The site on this NIPSNAP domain-containing protein, from a Chloroflexota bacterium, posed a mixed chemical problem. It consisted mostly of loops, flanked by helices, where arginines and a glutamate lay among prolines, nonpolar side chains and exposed backbone. A nanobody had to cover the greasy parts without stranding the polar groups. All structures and outcomes described here were computed, not measured.

Target sequence: MTQATIRAWKETIVIYELRNYWVEPALIEQYLDWANNRALPVIQGEFGGRLVGFWRVDGYDGTIEEDPPNVIWMLAWTDRAERDRVWAEIRASESWVRIREGIPTFHRRPGAVRFLAGIPRSPMQ

Starting nanobody: QVQLVESGGGLVQAGGSLRLSCAASGFTISNYDTWWYRQAPGKEREWVAAINSKGGNTWYADSVKGRFTISRDNAKNTVYLQMNSLKPEDTAVYYCNVNKFDEEDRLIQYWGQGTQVTVSA

Structure prediction before any mutation:
């Protein structure tokens, strides 16, 4: 990989935030309704979070890990600084506080977050 | 030290009642949501009921709705599960769990050690 190619990737790279959740199965429909109708409008609509996708796991092929996540979703950012700033604004907002009132905790264990960068043939760069 | 202790389990005949307690020490239970789970031998853990930290909202699994009631006594730092019209299929170890999100949206939780409930036919 040349230095010019490495610089080009850094200047155009959008980082991806992959979020894996372990939502209590008995609460999954309530969670998805809240996420779709309350949380995502705030994250995406009010604060401009770039939603790549939001998925419930619909099945498996072959051997899977012990206790896999059942909800997976992804945001895209220009860099880590943007991601950290926008999440801080969301968490501090009155809209975010309001939509979290009156709901249960949905997660049966801590969620996991990873940051991803595309490789050259990835359609998402 | 943070501790949750379940009590109130035992042997009861079908149609009977039991009241489980989940007593917290080392923290204030009303700052957390509280869940009850149960697990029978050889089966997956089953979520049973929840009470939120604010407002006193409650939620129940379909299998127990109308028979079980979760409640909280803040003065005693204790959450209760009143179990009425018990059936043999309610036989399990019952666990309480407290949970909340911190300022960084990380899930903080503590578990009790469980109390056995046995419902005979």

Numbering runs sequentially along each chain and follows no antibody scheme. In the starting model, the binder's Trp35, Tyr37 and Trp47 gathered around the target's Glu24, while its CDR1, CDR2 and CDR3 loops lined the target loop from Gly102 to Pro110. This was the first baseline, the best design so far, on which each change was made and judged.

## Design 1: position 52

Glutamate went in place of the binder's Asn52, a CDR2 residue that only grazed the target's Gly102 and Ile103. The design ranked about level with the baseline and was not kept. Glutamate brushed the same residues just as lightly, so its extra length and charge apparently found no use in this setting.

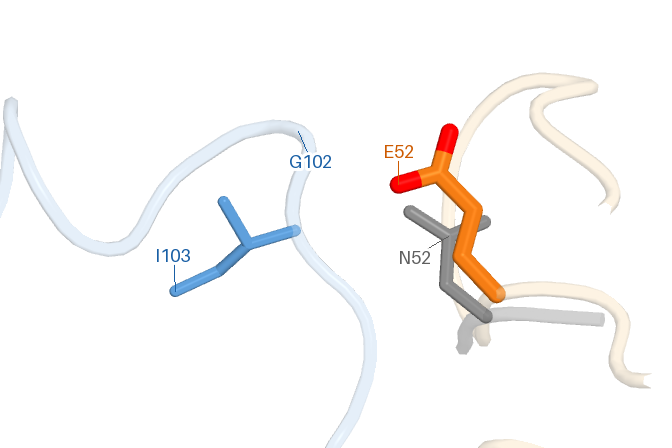
Glutamate in place of Asn52 near the target's Gly102 and Ile103, with the old side chain gray, the new one orange and target residues blue. The close-ups each come from a single predicted structure, whose polar contacts are dashed; some don't hold up in repeat predictions, and the text doesn't count them.

## Design 2: position 101

In CDR3, glycine was put in place of Phe101, whose ring lay against the target's Thr105 and His107. Predicted affinity fell sharply. The complex could not be modelled reliably; glycine removes the side chain and frees the backbone, and either may have unsettled the loop.

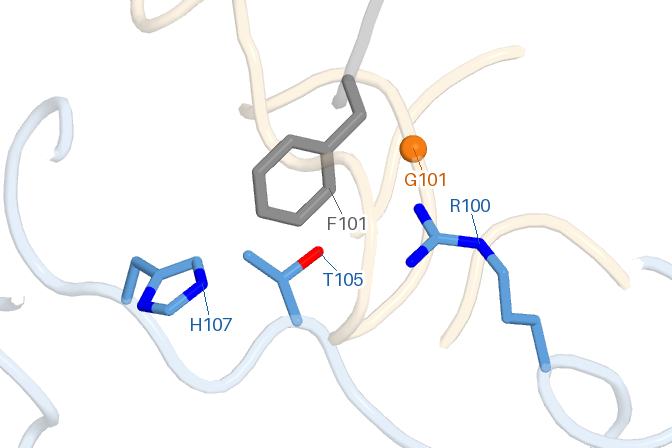
Glycine in place of Phe101, laid onto the earlier design's pose beside the target's Arg100, Thr105 and His107.

## Design 3: position 107

The binder's Leu107, also in CDR3, rested on the target's His107, Arg109 and Pro110. With aspartate in its place, the design ranked far lower, and its placement became uncertain. Despite the arginine nearby, a short, charged side chain was probably a poor substitute for leucine against rings and the hydrocarbon part of arginine.

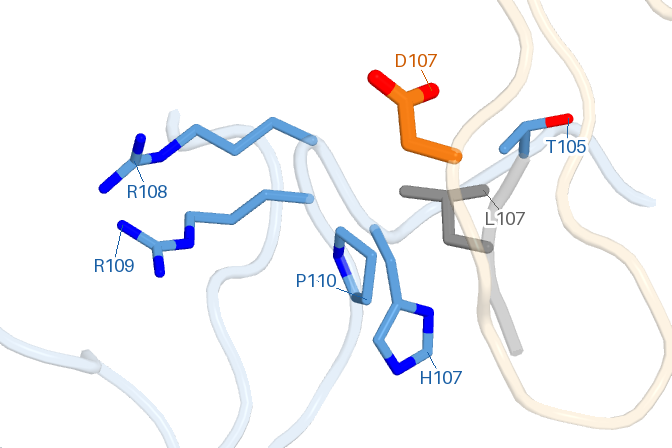
Aspartate in place of Leu107, with target residues Thr105 and His107 through Pro110.

## Design 4: position 105

Phenylalanine was tried in place of the binder's Asp105, which lay against the target's helical Arg91 and formed a salt bridge with it. Predicted affinity fell, and no dependable binding geometry emerged. An aromatic ring can stack on arginine but cannot balance its charge, which was the likely cost.

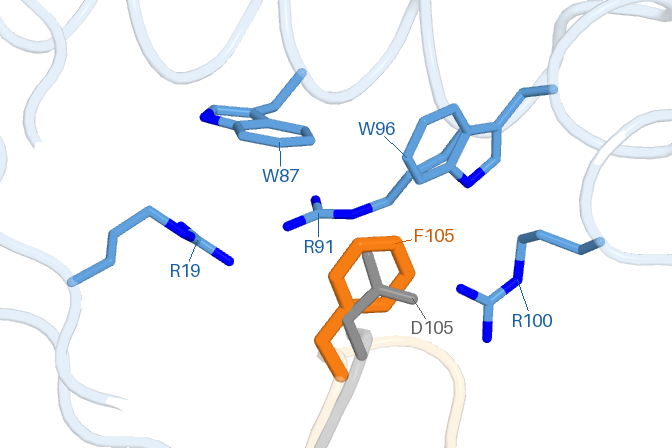
Phenylalanine in place of Asp105, among the target's Arg19, Trp87, Arg91, Trp96 and Arg100.

## Design 5: position 101

This design carried serine in place of Phe101, the binder's ring over the target's Thr105 and His107. Its rank was essentially unchanged, and the baseline stood.

Serine only skimmed Thr105, but contacts shifted elsewhere in CDR3. The backbone of Glu103 hydrogen-bonded to the target's Arg91, Asp105 moved its salt bridge from Arg91 to the target's Arg19, and Leu107 reached the target's Arg108. These shifts may have paid for the missing ring. Since the ring was dispensable, the glycine result more likely reflected a loosened backbone.

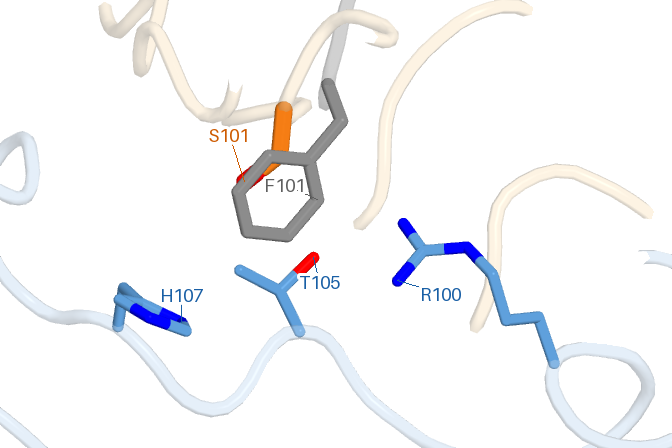
Serine in place of Phe101, near the target's Arg100, Thr105 and His107.

## Design 6: position 107

Proline went in place of Leu107, the binder's contact with the target's His107, Arg109 and Pro110. The design ranked much lower and could not be placed with any certainty. Although nonpolar, proline lacks leucine's reach and restricts the backbone, so it may have both uncovered the patch and distorted CDR3.

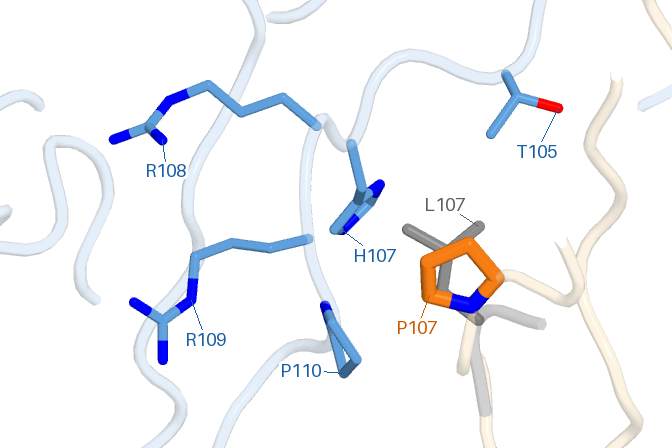
Proline in place of Leu107, beside the target's His107, Arg109 and Pro110.

## Design 7: position 107

Glycine in place of Leu107 took away the binder side chain lying on that same target patch. Predicted affinity fell, though less steeply than with aspartate or proline, and the docking was again uncertain. Losing leucine's surface seemed costly in itself, with charge or backbone constraint perhaps adding a further penalty.

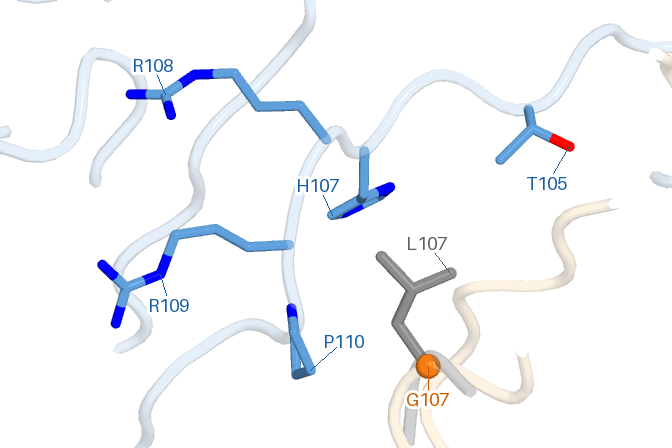
Glycine in place of Leu107, beside the target's His107, Arg109 and Pro110.

## Design 8: position 99

Asn99, at the start of CDR3, sat against the target's Thr105 and hydrogen-bonded to it. Phenylalanine in its place ranked far lower, with no trustworthy model of the complex. The ring could not keep that hydrogen bond and was probably too bulky for the space.

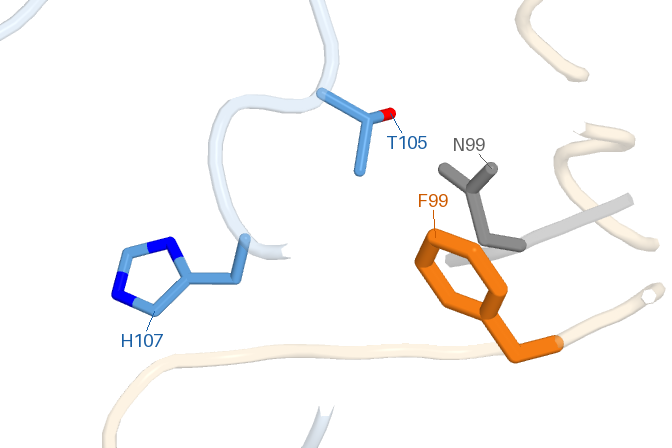
Phenylalanine in place of Asn99, near the target's Thr105 and His107.

## Design 9: position 55

In CDR2, valine was put in place of Gly55, which had no consistent contact with the target. Predicted affinity rose, and this design became the baseline.

Valine only brushed the target's Glu101 and Gly102. However, the binder's Asn52 gained hydrogen bonds to the backbone of the target's Glu101 and Ile103, while its Trp35 lost contact with the target's Glu24. The benefit was probably indirect, with valine settling CDR2 where it could engage the exposed backbone.

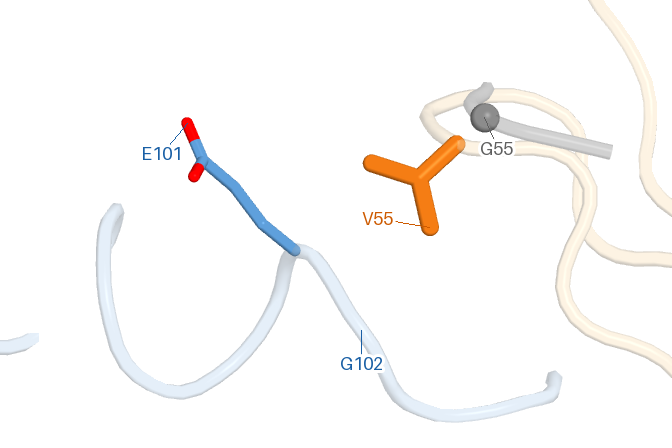
Valine in place of Gly55, next to the target's Glu101 and Gly102.

## Design 10: position 108

Valine was tried in place of Ile108, a CDR3 residue with no regular target partner. The ranking barely moved, and isoleucine was retained. Valine made no lasting contact either, so trimming this side chain seemed to matter little.

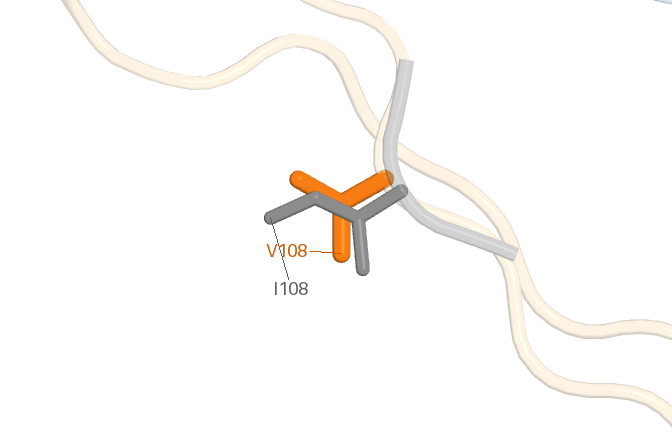
Valine in place of Ile108, with no target residue close enough to draw.

## Design 11: position 33

Asp33 in CDR1 lay against the target's Thr105, hydrogen-bonding to both its side chain and its backbone. With serine in its place, predicted affinity fell.

Serine kept only the side-chain bond. The binder's Trp35 regained the target's Glu24, but its Asn52 lost the bond to the target's Glu101. Aspartate's longer reach to the Thr105 backbone probably helped hold the loops in register.

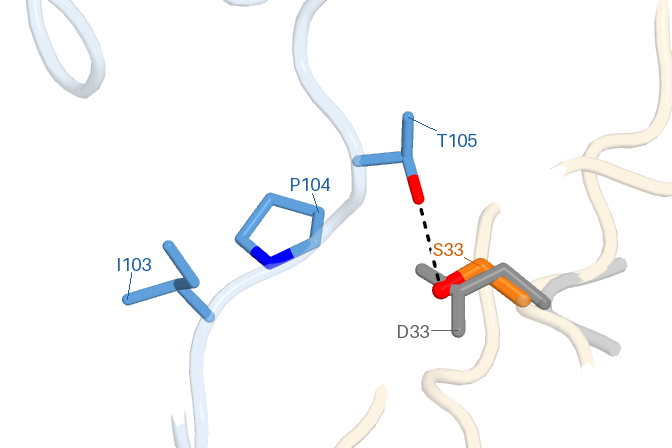
Serine in place of Asp33, with the target's Ile103, Pro104 and Thr105.

## Design 12: position 57

Histidine went in place of Asn57, a CDR2 residue hydrogen-bonded to the backbone of the target's Gly102. The design ranked far below the baseline. Histidine lost the bond and stayed only loosely in touch with Gly102; its ring presumably could not present a polar group where the small amide had.

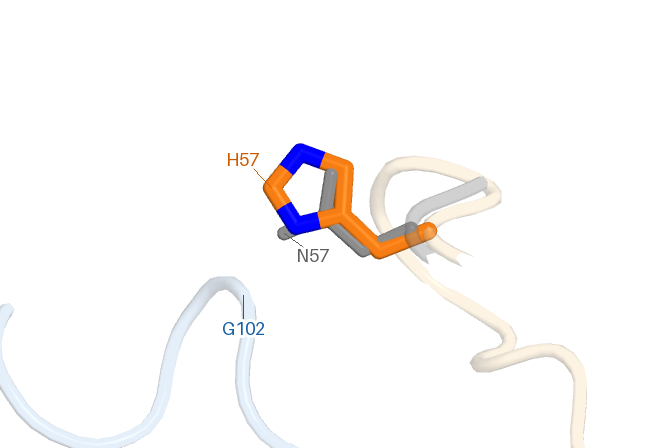
Histidine in place of Asn57, beside the target's Gly102.

## Design 13: position 55

Threonine was put in place of the binder's Val55, which lightly touched the target's Glu101 and Gly102. Predicted affinity dropped steeply.

Threonine sat more firmly against Gly102, yet the binder's Asn52 lost its bond to the target's Glu101 backbone. The two side chains are similarly shaped, so the hydroxyl may have disturbed the local hydrogen bonding, though the contacts hardly explain so large a fall.

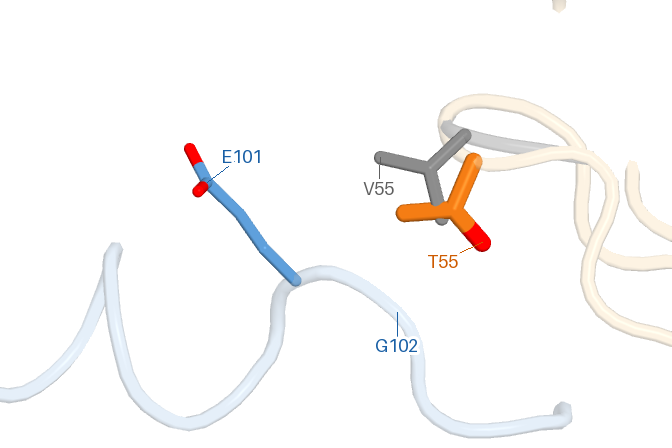
Threonine in place of Val55, next to the target's Glu101 and Gly102.

## Design 14: position 52

The binder's Asn52 now hydrogen-bonded to the backbone of the target's Glu101 and Ile103. Aspartate in its place ranked far lower and left the complex poorly defined. Aspartate keeps the shape but loses the amide's hydrogen donor, and its short side chain may have held a negative charge against backbone carbonyls.

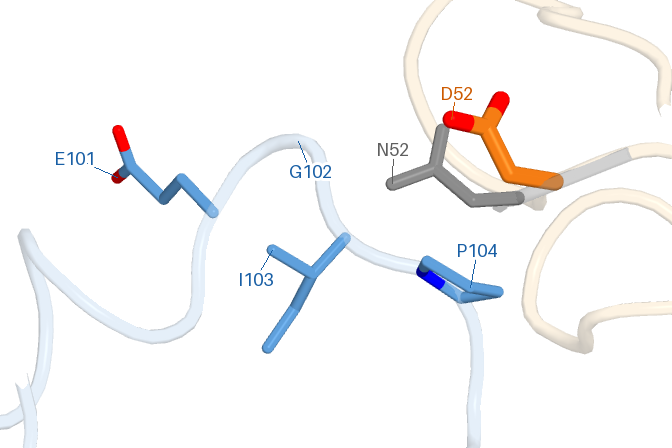
Aspartate in place of Asn52, facing the target's Glu101 through Pro104.

## Design 15: position 52

Glutamate in place of Asn52 was tried on the Val55 baseline, where the asparagine had those same bonds to the target's Glu101 and Ile103. This design ranked higher and became the baseline.

Glutamate gave up the bonds and lay against the target's Gly102 and Ile103. The binder's Trp35 picked up the target's Glu24 and Leu27, and its Phe101 gained contact with the target's Thr105. Trp35 left Thr105, as did Asp33 apart from its bond to the backbone.

Glutamate's extra methylene may have supplied contact while carrying the charge farther out than aspartate could. The same change had been neutral alongside Gly55, so its value depended on Val55, perhaps through the positioning of CDR2.

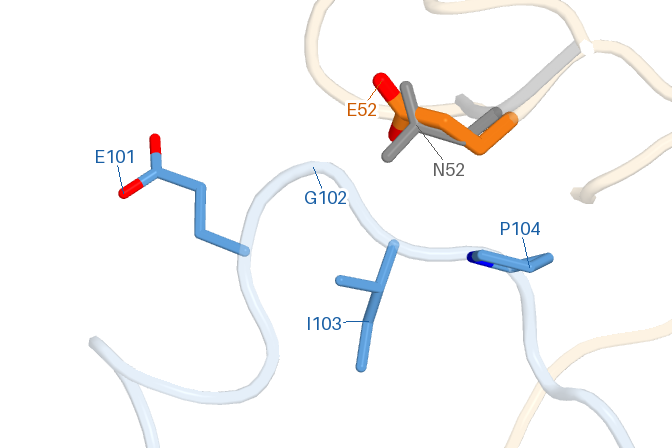
Glutamate in place of Asn52, facing the target's Glu101 through Pro104.

## Design 16: position 103

In CDR3, arginine went in place of Glu103, which made a glancing contact with the target's Arg91. Predicted affinity fell, and glutamate stayed.

The arginine found no stable partner, and the binder's Leu107 lost contact with the target's Thr105 and His107. Reversing the charge near an arginine-rich surface may have displaced the loop.

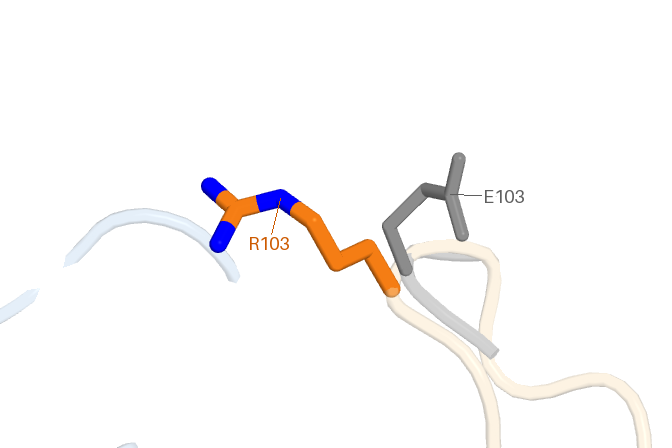
Arginine in place of Glu103, with no target residue close enough to draw.

## Design 17: position 28

Serine was tried in place of Thr28, a CDR1 residue without lasting target contact. The design ranked lower.

Serine also stayed clear of the target. The binder's Asp33 regained a hydrogen bond to the target's Thr105, while its Trp35 lost the target's Leu27 and its Leu107 lost Thr105. How so small a change caused these shifts was unclear.

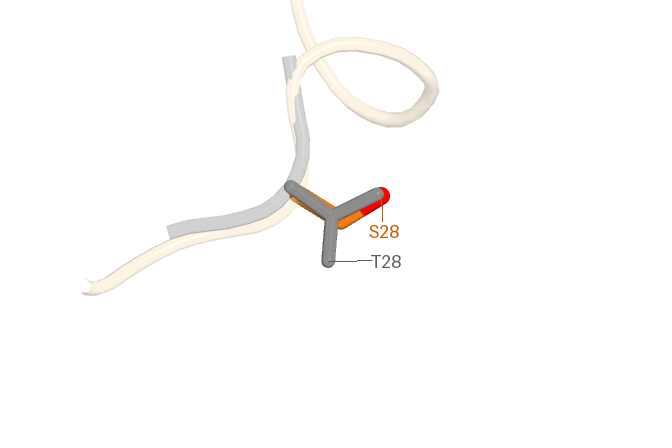
Serine in place of Thr28, with no target residue close enough to draw.

## Design 18: position 105

In this baseline, the binder's Asp105 rested on the target's Arg91 and formed a salt bridge with its Arg100. Arginine in its place sent predicted affinity sharply down, and no credible arrangement was found. Like phenylalanine, it removed the acid, and it probably added repulsion from the target's arginines as well.

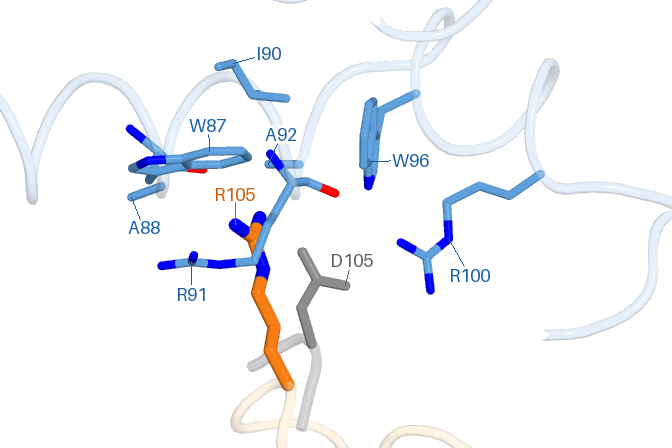
Arginine in place of Asp105, laid onto the earlier design's pose near the target's Trp87, Arg91, Trp96 and Arg100.

## What the target wants

The best overall was design 15, with valine in place of Gly55 and glutamate in place of Asn52. It ranked far above the start, although its predicted interface was only moderately confident.

Final nanobody: QVQLVESGGGLVQAGGSLRLSCAASGFTISNYDTWWYRQAPGKEREWVAAIESKVGNTWYADSVKGRFTISRDNAKNTVYLQMNSLKPEDTAVYYCNVNKFDEEDRLIQYWGQGTQVTVSA

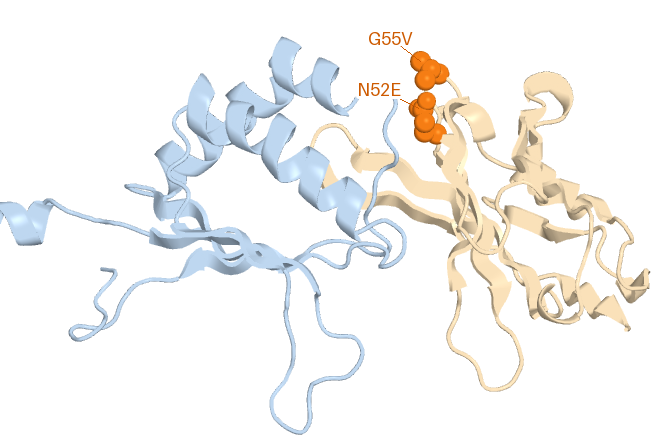
The whole final complex, with the target pale blue, the binder pale orange and the side chains that differ from the start as orange spheres.

The predictions favored compact polar groups along the target's central loop: the binder's Asp33 and Asn99 at Thr105, and its Asn57 at the backbone of Gly102. They favored leucine at binder position 107, over the target's His107, Arg109 and Pro110, and an acid at binder position 105, facing its arginines. In CDR2 they preferred Val55 together with Glu52, which lay along the target's Gly102 and Ile103. Binder position 101 accepted phenylalanine or serine.

The binder's Trp35, Tyr37 and Trp47 covered the target surface around Glu24 and Leu27, and its Trp59 covered the target's Ile103 and Pro104. These aromatics carried much of the modelled interface but were never varied.

On the binder, the predictions argued against rings at 57, 99 or 105, arginine at 103 or 105, glycine at 101, and aspartate, proline or glycine at 107. They also disfavored serine at 28 or 33, threonine at 55 and aspartate at 52, so even a close chemical relative was not reliably a safe substitute.